# Reshaping a minibinder for a bacterial zinc ribbon protein

The starting design was an 83-residue minibinder that laid its second and third helices against a largely helical face of the target, a bacterial zinc ribbon domain-containing protein. Every structure and binding effect here was computed, not measured.

Target: MEKDKQDYIINHYLHLMSPKEKLAYKHAHSLLKIDQNEDIDKIKRAYFKVGWLTKDENALSLLNNGLEKFNEDTATRIMRDHISEIFFNYCPNCGKLARTPTAKQCRFCYYDWH

Starting binder: SEERVLRISRELLALAKAVLARLQSEAKSGAYTISEQIDDMKGRIKLLEIIIANPGDEELVDVMFIEFRKDPFLGPTARRLLQ

Co-folded model of the target and the binder:
Amino acid sequence: MEKDKQDYIINHYLHLMSPKEKLAYKHAHSLLKIDQNEDIDKIKRAYFKVGWLTKDENALSLLNNGLEKFNEDTATRIMRDHISEIFFNYCPNCGKLARTPTAKQCRFCYYDWH
Amino acid sequence: SEERVLRISRELLALAKAVLARLQSEAKSGAYTISEQIDDMKGRIKLLEIIIANPGDEELVDVMFIEFRKDPFLGPTARRLLQ
């Protein structure tokens, strides 16, 4: 699956993730959000308390091969299990995938469709 | 003070619940940029409930009130309340 298609699915169909996938996704992105100029250990402790970070080994195992591989695996499973719930909003002029399922203008060729 | 933490957190919680309801309504009408925003707002609500249960946890409150000031939906209200 192409990376643009993977990113589209992950960004707009997050609700189709399994509970473990959602937990892994939130954990990975919460870590990326932490500013290195801040008290990292304090922030992580707070994030664990609110469930933004996890020690659940089943969720963490989904991240064993990195976030890029997680995105590929998760997007593939969502396509396999939920293809009928996905709308790929391709530009009718240039054929490239729009930024969002509801976009009315192409981000590449600027063609406008209602 | 814990009393101030509770007052601010309850007001932000009411706002967060209203925002979540609006985002969920928009998702049903086909506005698909909402998915991450809905998940983030659910997380804010859970965080506010944790703070309300633990208003004396200064480390948690400090970290999370910084996060609320940065939030695109809660930020303006959070900045006003935290002056």
């Amino acid at each position: 699956m192409e990376k643009d298609k993977q990113d589209y699915i992950i960004n707009h169909y997050l609700h189709l993730m399994s509970p473990k996938e959602k937990l892994a996704y939130k954990h990975a992105h919460s870590l990326l959000k932490i500013d290195q100029n801040e008290d990292i250990d304090k922030i992580k402790r707070a994030y664990f308390k609110v469930g933004w970070l996890t020690k659940d080994e089943n969720a963490l195992s989904l991240l064993n091969n990195g976030l890029e591989k997680f995105n590929e695996d998760t997007a593939t499973r969502i396509m396999r299990d939920h293809i009928s719930e996905i709308f790929f909003n391709y530009c009718p002029n240039c054929g490239k995938l729009a930024r969002t399922p509801t976009a009315k203008q192409c981000r590449f060729c600027y063609y406008d469709w209602h | 003070s814990e009393e101030r933490v509770l007052r601010i957190s309850r007001e932000l919680l009411a706002l967060a619940k209203a925002v979540l309801a609006r985002l969920q309504s928009e998702a049903k009408s086909g506005a698909y940029t909402i998915s991450e925003q809905i998940d983030d707002m659910k997380g804010r609500i859970k965080l506010l409930e944790i703070i309300i249960a633990n208003p004396g946890d200064e480390e948690l409150v400090d970290v999370m009130f910084i996060e609320f000031r940065k939030d695109p939906f809660l930020g303006p209200t959070a900045r006003r309340l935290l002056q």

At the centre, the binder's Leu47, Ile50, Leu60, Val63 and Met64 covered a hydrophobic patch formed by the target's Ile43, Ala46, Tyr47, Val50 and Trp52. Around it lay salt bridges: the binder's Asp40, Asp57, Glu59, Asp62 and Glu67 paired with the target's Lys26, Lys49, Arg45, Lys42 and Lys33, respectively. Each trial mutated the working design, meaning the best so far, and was judged against it.

## Arg44Ala

Arg44Ala scored level with the starting design. The arginine had sat near a like charge, the target's Lys33, and alanine made no lasting contact. Any relief from repulsion may have been small, or offset elsewhere, since the binder's Lys70 lost its salt bridge to target Glu38.

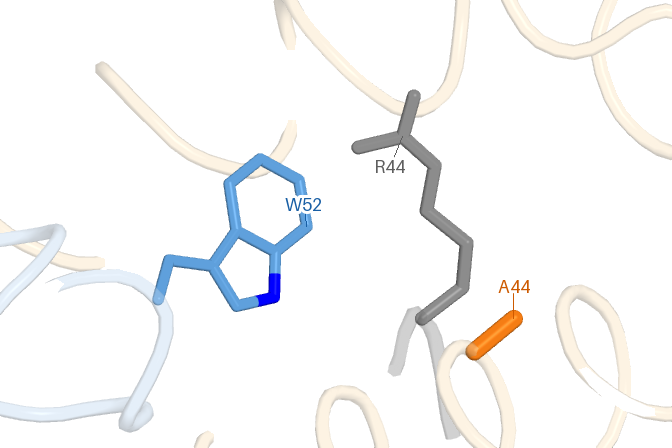
Arg44Ala beside target Trp52, with the old side chain in gray, the new one in orange and the target in blue. Throughout, dashed lines are the polar contacts of just the one model drawn; the discussion ignores those that don't recur across predictions.

## Asp57Asn + Asp62Leu

Asp57Asn + Asp62Leu was predicted to weaken binding greatly. The aspartates, one in a loop and one on the third helix, had paired with the target's Lys49 and Lys42. With both charges gone, the binder could not be placed reliably. That suggested these acids mattered, without separating their roles.

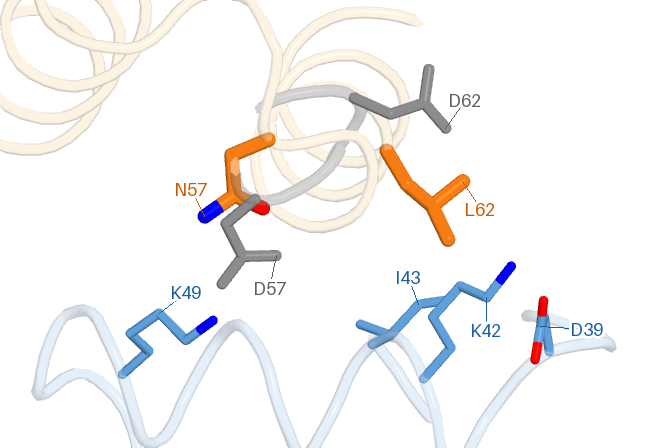
Asp57Asn + Asp62Leu with target Asp39, Lys42, Ile43 and Lys49.

## Glu59His

Glu59His was expected to hurt. Glutamate had rested against the target's Lys42 and paired with its Arg45, whereas the mostly uncharged histidine lay against target Asp39. The binder shifted, and its Asp57 and Asp62 lost their salt bridges too, so Glu59 probably helped hold the third helix in register.

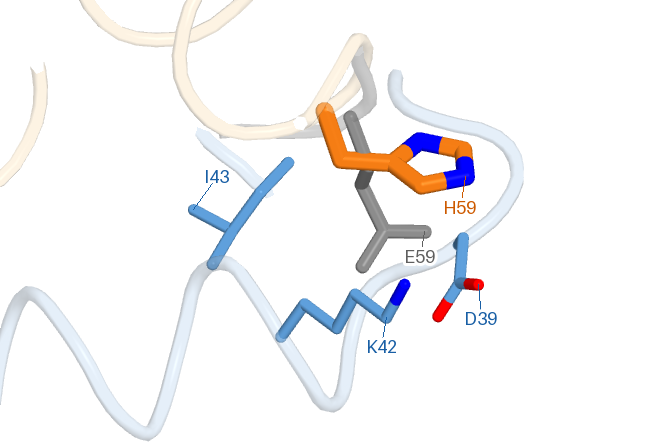
Glu59His near target Asp39, Lys42 and Ile43, with the old binder laid onto the new pose.

## Leu47Ala

Leu47Ala was predicted to strengthen binding greatly, and the variant became the working design. This second-helix position touched the target's Val50 and Trp52 both before and after, but its surroundings changed. The binder's Gly43 backbone gained a hydrogen bond to target Trp52, and binder Lys46 reached target Val50. The target's Lys33 also exchanged binder partners, from Glu67 to Asp40.

Why might a smaller hydrophobic residue do better? Leucine may have propped the helix away from the patch, while a methyl group let it settle.

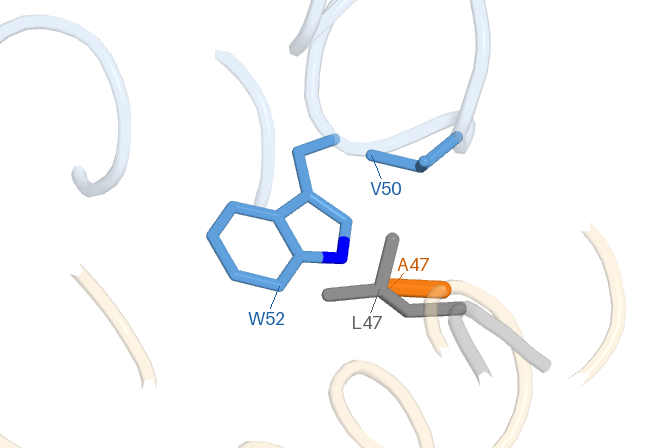
Leu47Ala facing target Val50 and Trp52.

## Asp39Glu

Asp39Glu left predicted binding essentially unchanged. The binder's aspartate had touched target Leu14 and paired with target Lys26. The longer glutamate kept the leucine contact and paired with target Lys22 instead, apparently an even trade, although binder Asp40 also lost its bridge to target Lys33.

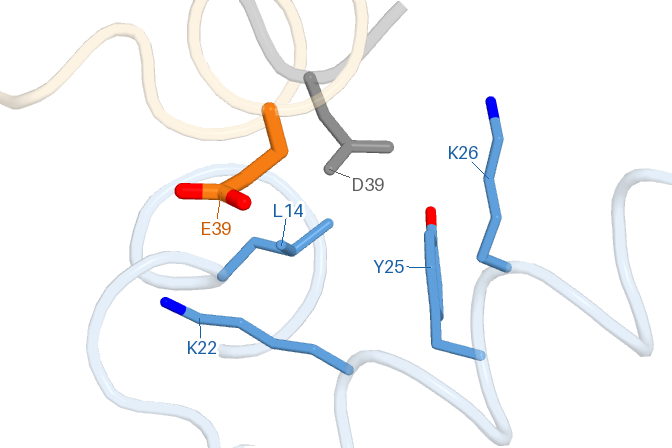
Asp39Glu among target Leu14, Lys22, Tyr25 and Lys26.

## Ser35Ala

With Ser35Ala, the binder was about as likely to bind, by the model. Serine, early in the second helix, had leaned on the target's Leu14, while alanine only grazed that residue and the neighbouring Asn11 and His12. The hydroxyl seemed dispensable in this design.

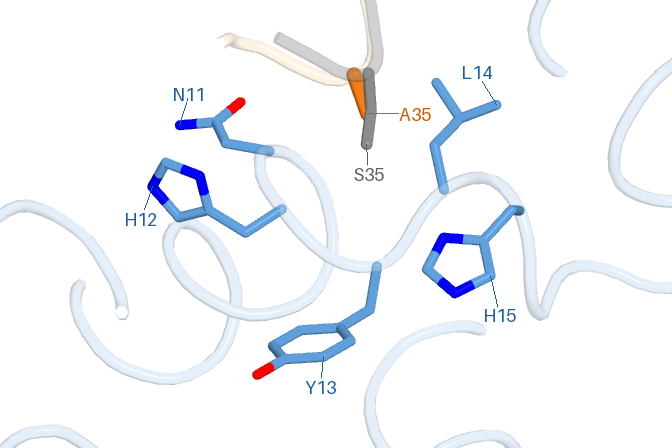
Ser35Ala beside the target stretch from Asn11 to His15.

## Glu59Val + Leu60Lys

Glu59Val + Leu60Lys was predicted to destabilize the complex severely. Glu59 had paired with target Arg45, and Leu60 had covered target Ala46; afterwards, no trustworthy arrangement emerged. Removing an acid and adding a base beside a positively charged target helix was plausibly a poor match, though the blame could not be divided.

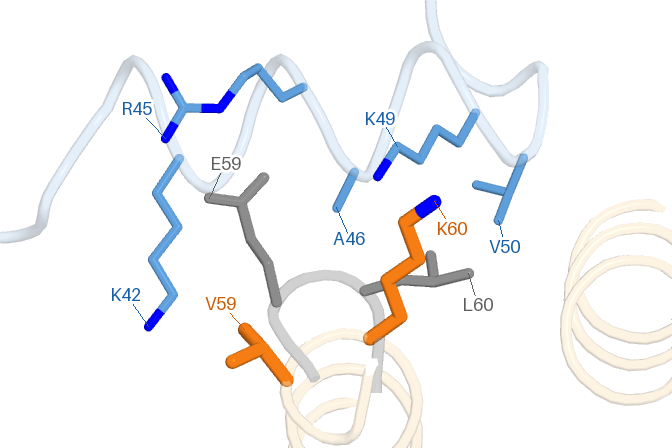
Glu59Val + Leu60Lys laid onto the earlier pose, with target Lys42, Arg45, Ala46, Lys49 and Val50.

## Ser35Tyr

Ser35Tyr was expected neither to help nor to hurt. The ring lay against the target's His15, replacing serine's contact with target Leu14, and binder Asp40 lost its pairing with target Lys33. With both alanine and tyrosine tolerated, this position appeared to have room to spare.

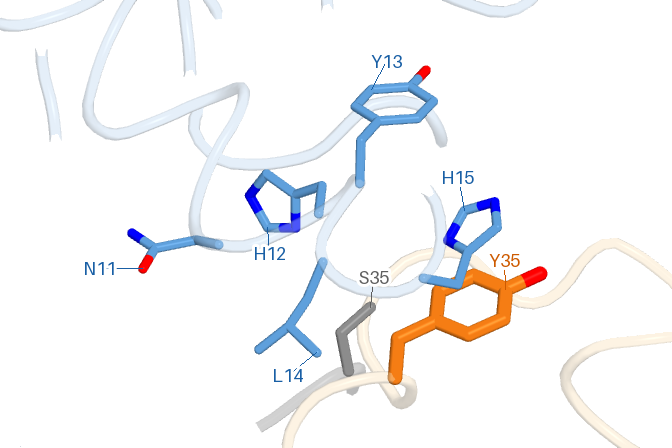
Ser35Tyr alongside target Asn11, His12, Tyr13, Leu14 and His15.

## Asp62Glu + Val63Trp

Asp62Glu + Val63Trp scored below the working design. Glutamate preserved the charge but lost the salt bridge to target Lys42. Valine had nestled among the target's Lys42, Ile43, Ala46 and Tyr47, and of these tryptophan touched only Ile43. The ring was probably too large for that niche, although either mutation could have contributed.

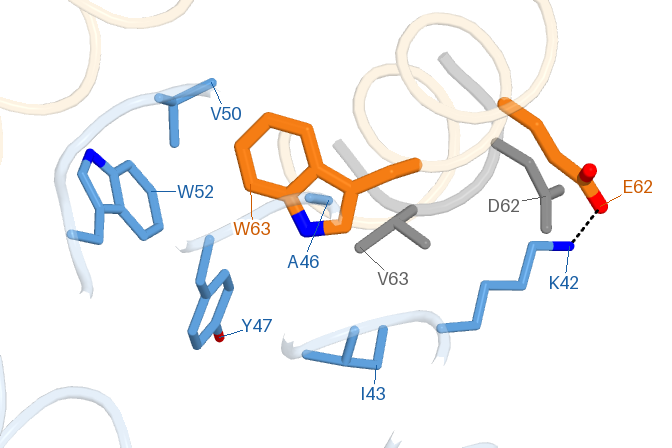
Asp62Glu + Val63Trp with target residues including Lys42, Ile43, Ala46 and Tyr47.

## Tyr32Gln + Arg44Lys

Tyr32Gln + Arg44Lys made no appreciable difference to predicted binding. In the binder's loop, tyrosine had brushed the target's Arg99 and Thr102, and glutamine formed a hydrogen bond to that arginine. Lys44 behaved like its predecessor, lying against target Trp52 and near target Lys33. The new hydrogen bond brought no evident net gain.

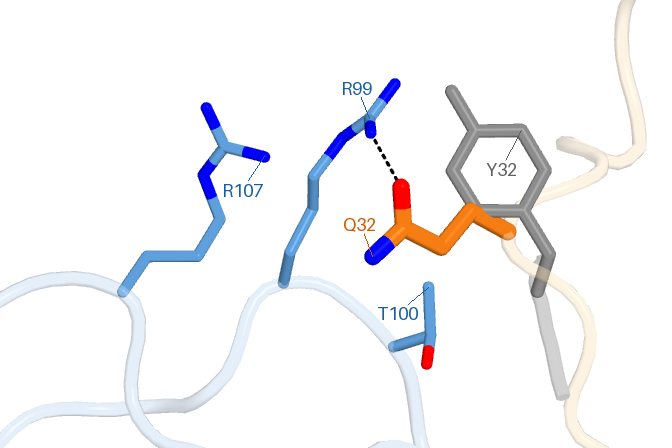
Tyr32Gln near target Arg99, Thr100 and Arg107, with the old binder laid onto the new pose.

## Ser35Val + Val63Lys

Ser35Val + Val63Lys made the binder far less likely to bind, by the model. Position 35 moved its contact from target Leu14 to His12. Lys63 still reached the target's Lys42, Ile43 and Ala46, but lost Tyr47. Since position 35 had tolerated other changes, the likelier cause was a positive charge in a hydrophobic niche beside a target lysine, though this was not tested alone.

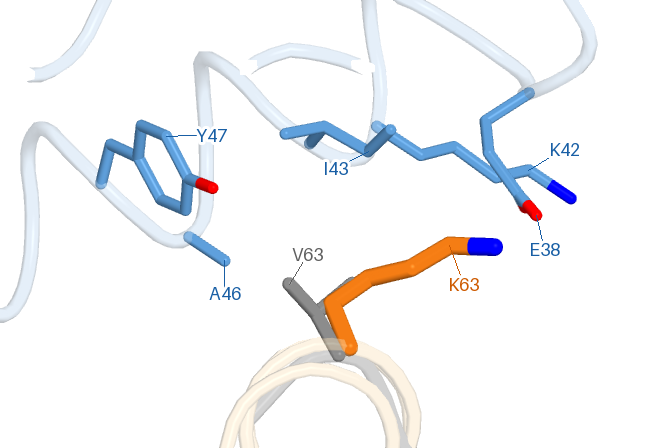
Val63Lys among target Glu38, Lys42, Ile43, Ala46 and Tyr47.

## Ile50Trp + Leu60Phe

Ile50Trp + Leu60Phe was predicted to weaken binding. Tryptophan left the target's Val50 for its Lys49, while phenylalanine spread from target Ala46 onto both of those residues. Meanwhile, the binder's Ala47 came off the hydrophobic patch, and its Gly43 lost the hydrogen bond to target Trp52. The added bulk may have wedged the second helix away.

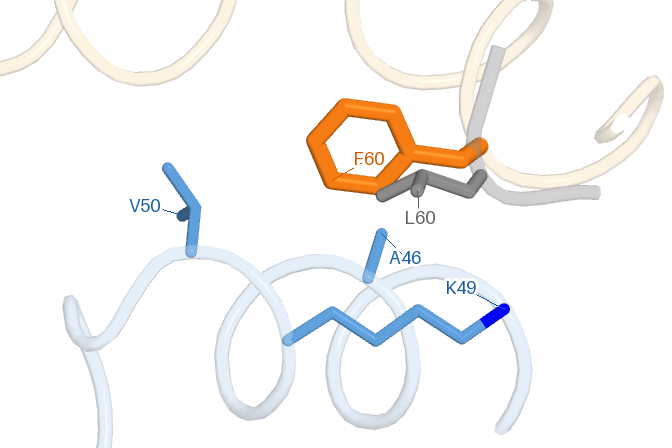
Leu60Phe against target Ala46, Lys49 and Val50.

## Glu59Gln + Val63Tyr

Glu59Gln + Val63Tyr scored far below the working design. Glutamine stayed against target Lys42 but had no charge to pair with target Arg45. Tyrosine retained the target's Lys42 and Ile43 while losing its Ala46 and Tyr47. Both changes echoed earlier trials, and both the missing acid and the poorer fit could have contributed.

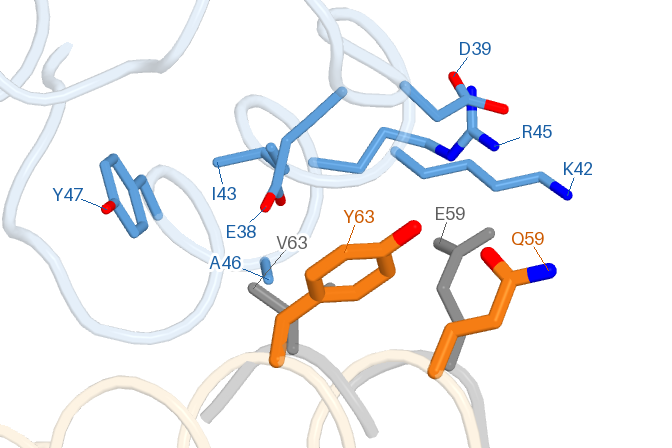
Glu59Gln + Val63Tyr with target residues including Lys42, Ile43, Arg45, Ala46 and Tyr47.

## Arg44Leu

Arg44Leu left the predicted stability of the complex about the same. Leucine kept the contact with target Trp52 and removed the positive charge near target Lys33. That lysine switched from the binder's Asp40 to its Glu67, and binder Ala47 lost touch with target Trp52, so gains and losses may have cancelled.

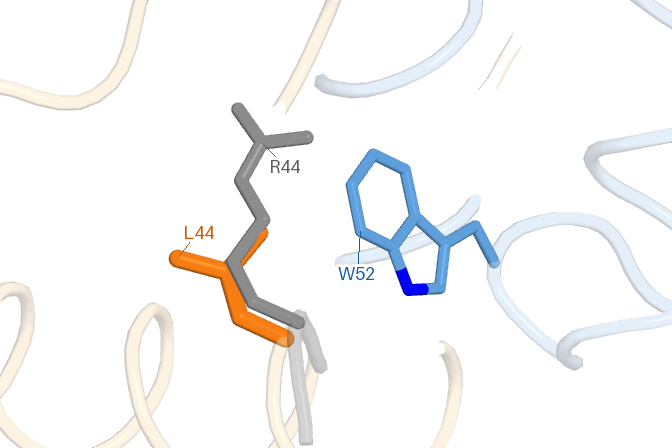
Arg44Leu next to target Trp52.

## Arg44Ile + Lys46Met

Arg44Ile + Lys46Met scored on a par with the working design. Isoleucine took over arginine's contact with target Trp52. Lys46 had rested on target Val50, whereas methionine merely skimmed the target's Val50, Gly51 and Trp52. A greasier second helix offered no apparent advantage.

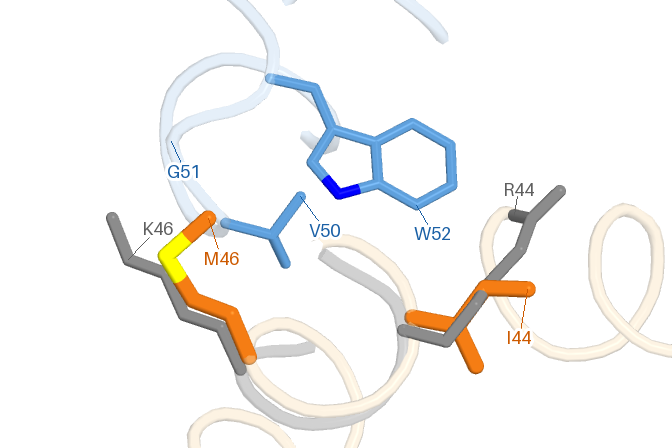
Arg44Ile + Lys46Met around target Val50, Gly51 and Trp52.

## Met64Ile

Met64Ile was predicted to leave binding much as it was. Methionine had stretched across the target's Ala46, Tyr47, Val50 and Trp52, and the shorter, branched isoleucine kept only Val50 and Trp52. Covering that end of the patch seemed sufficient.

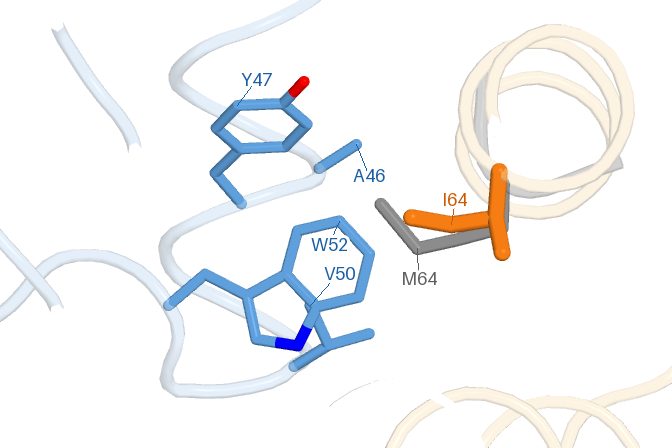
Met64Ile facing target Ala46, Tyr47, Val50 and Trp52.

## Arg44Lys

Arg44Lys, now on its own, was expected to have little effect. Lysine stayed against target Trp52 and no longer sat close to target Lys33. Like the other substitutions here, it suggested that the nearby like charge cost little.

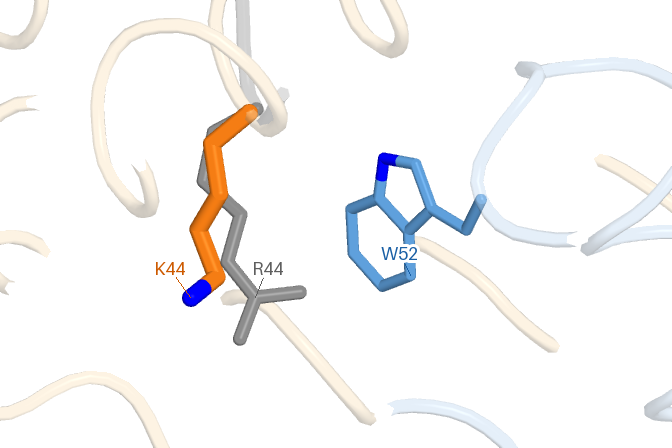
Arg44Lys beside target Trp52.

## Thr33Val + Glu67Thr

Thr33Val + Glu67Thr was predicted to stabilize the complex, and both mutations joined Leu47Ala in the working design. Loop position 33 only grazed target His12, before and after. Thr67 kept glutamate's contact with target Trp52 but gave up the packing and hydrogen bond with target Tyr47.

Those local changes did not explain the gain. Farther away, the binder's Ala27 backbone formed a hydrogen bond to target Thr102, its Ile34 met target Asn11, and its Glu36 paired with target Lys33. The benefit may have come through these contacts, and neither mutation could be credited alone.

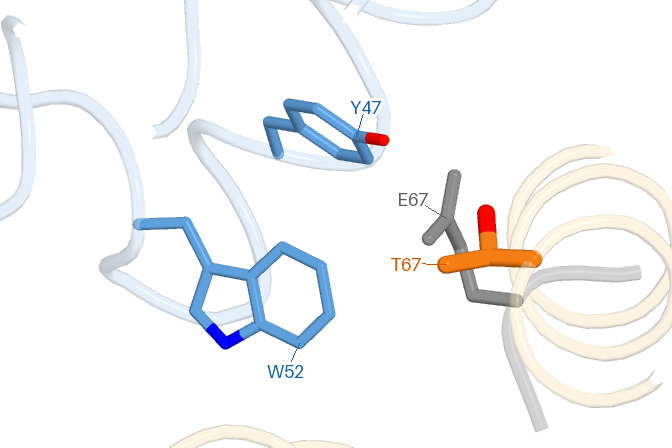
Glu67Thr near target Tyr47 and Trp52.

## Val33Leu + Asp62Gly

Val33Leu + Asp62Gly was expected to hurt. Leucine, like valine, made only glancing contact around target His12, and glycine lost aspartate's faint touch on target Lys42. Elsewhere, binder Ala27 lost its hydrogen bond to target Thr102, and target Asn11 lost both its packing with binder Ile34 and its backbone pairing with binder Ser35. Leucine may have disturbed the loop, or glycine may have loosened the third helix.

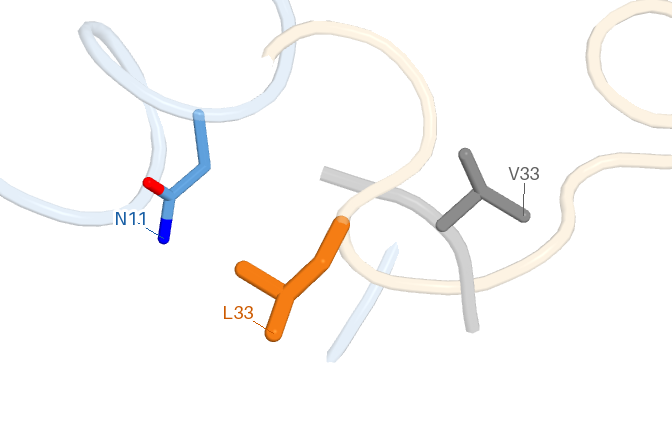
Val33Leu beside target Asn11.

## Thr33Val + Leu47Ala + Glu67Thr

The best design overall carried Thr33Val + Leu47Ala + Glu67Thr and was predicted to bind far better than the start, with a confidently modelled interface.

Final binder: SEERVLRISRELLALAKAVLARLQSEAKSGAYVISEQIDDMKGRIKALEIIIANPGDEELVDVMFITFRKDPFLGPTARRLLQ

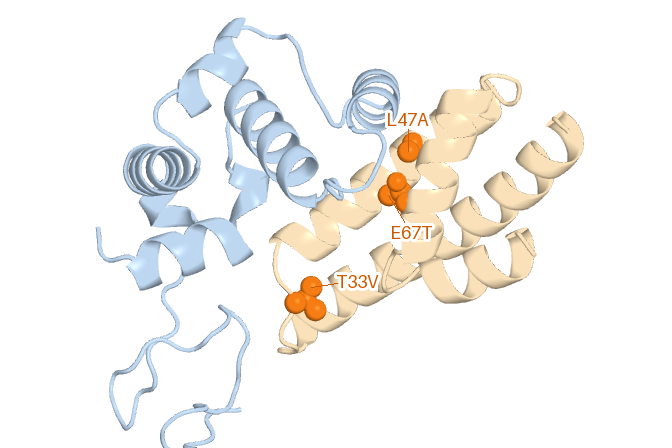
The final complex, with the target in pale blue, the binder in pale orange and the side chains that differ from the start as orange spheres.

So what did this target want? The predictions favored a close, compact fit over its hydrophobic patch. On the binder, that meant alanine at 47, with the Gly43 backbone reaching target Trp52, and modest aliphatic side chains at 50, 60, 63 and 64. Variants with aromatic bulk at 50 and 60 or at 63, or with lysine at 60 or 63, all scored lower, although each involved paired mutations.

Around the patch, the predictions favored acids facing the target's basic residues. The clearest case was binder Glu59 opposite target Arg45. The final design also set Asp57 against target Lys49, and Glu36, Asp39 and Asp40 against the target's Lys26 and Lys33. Binder Asp62 seemed worth keeping, since every pair that replaced it fared worse.

Binder positions 35 and 44 accepted varied side chains, while Val33 and Thr67 were favored together. Above all, the predictions favored keeping the third helix's acids at 59 and 62, and keeping bulk and positive charge out of the hydrophobic centre.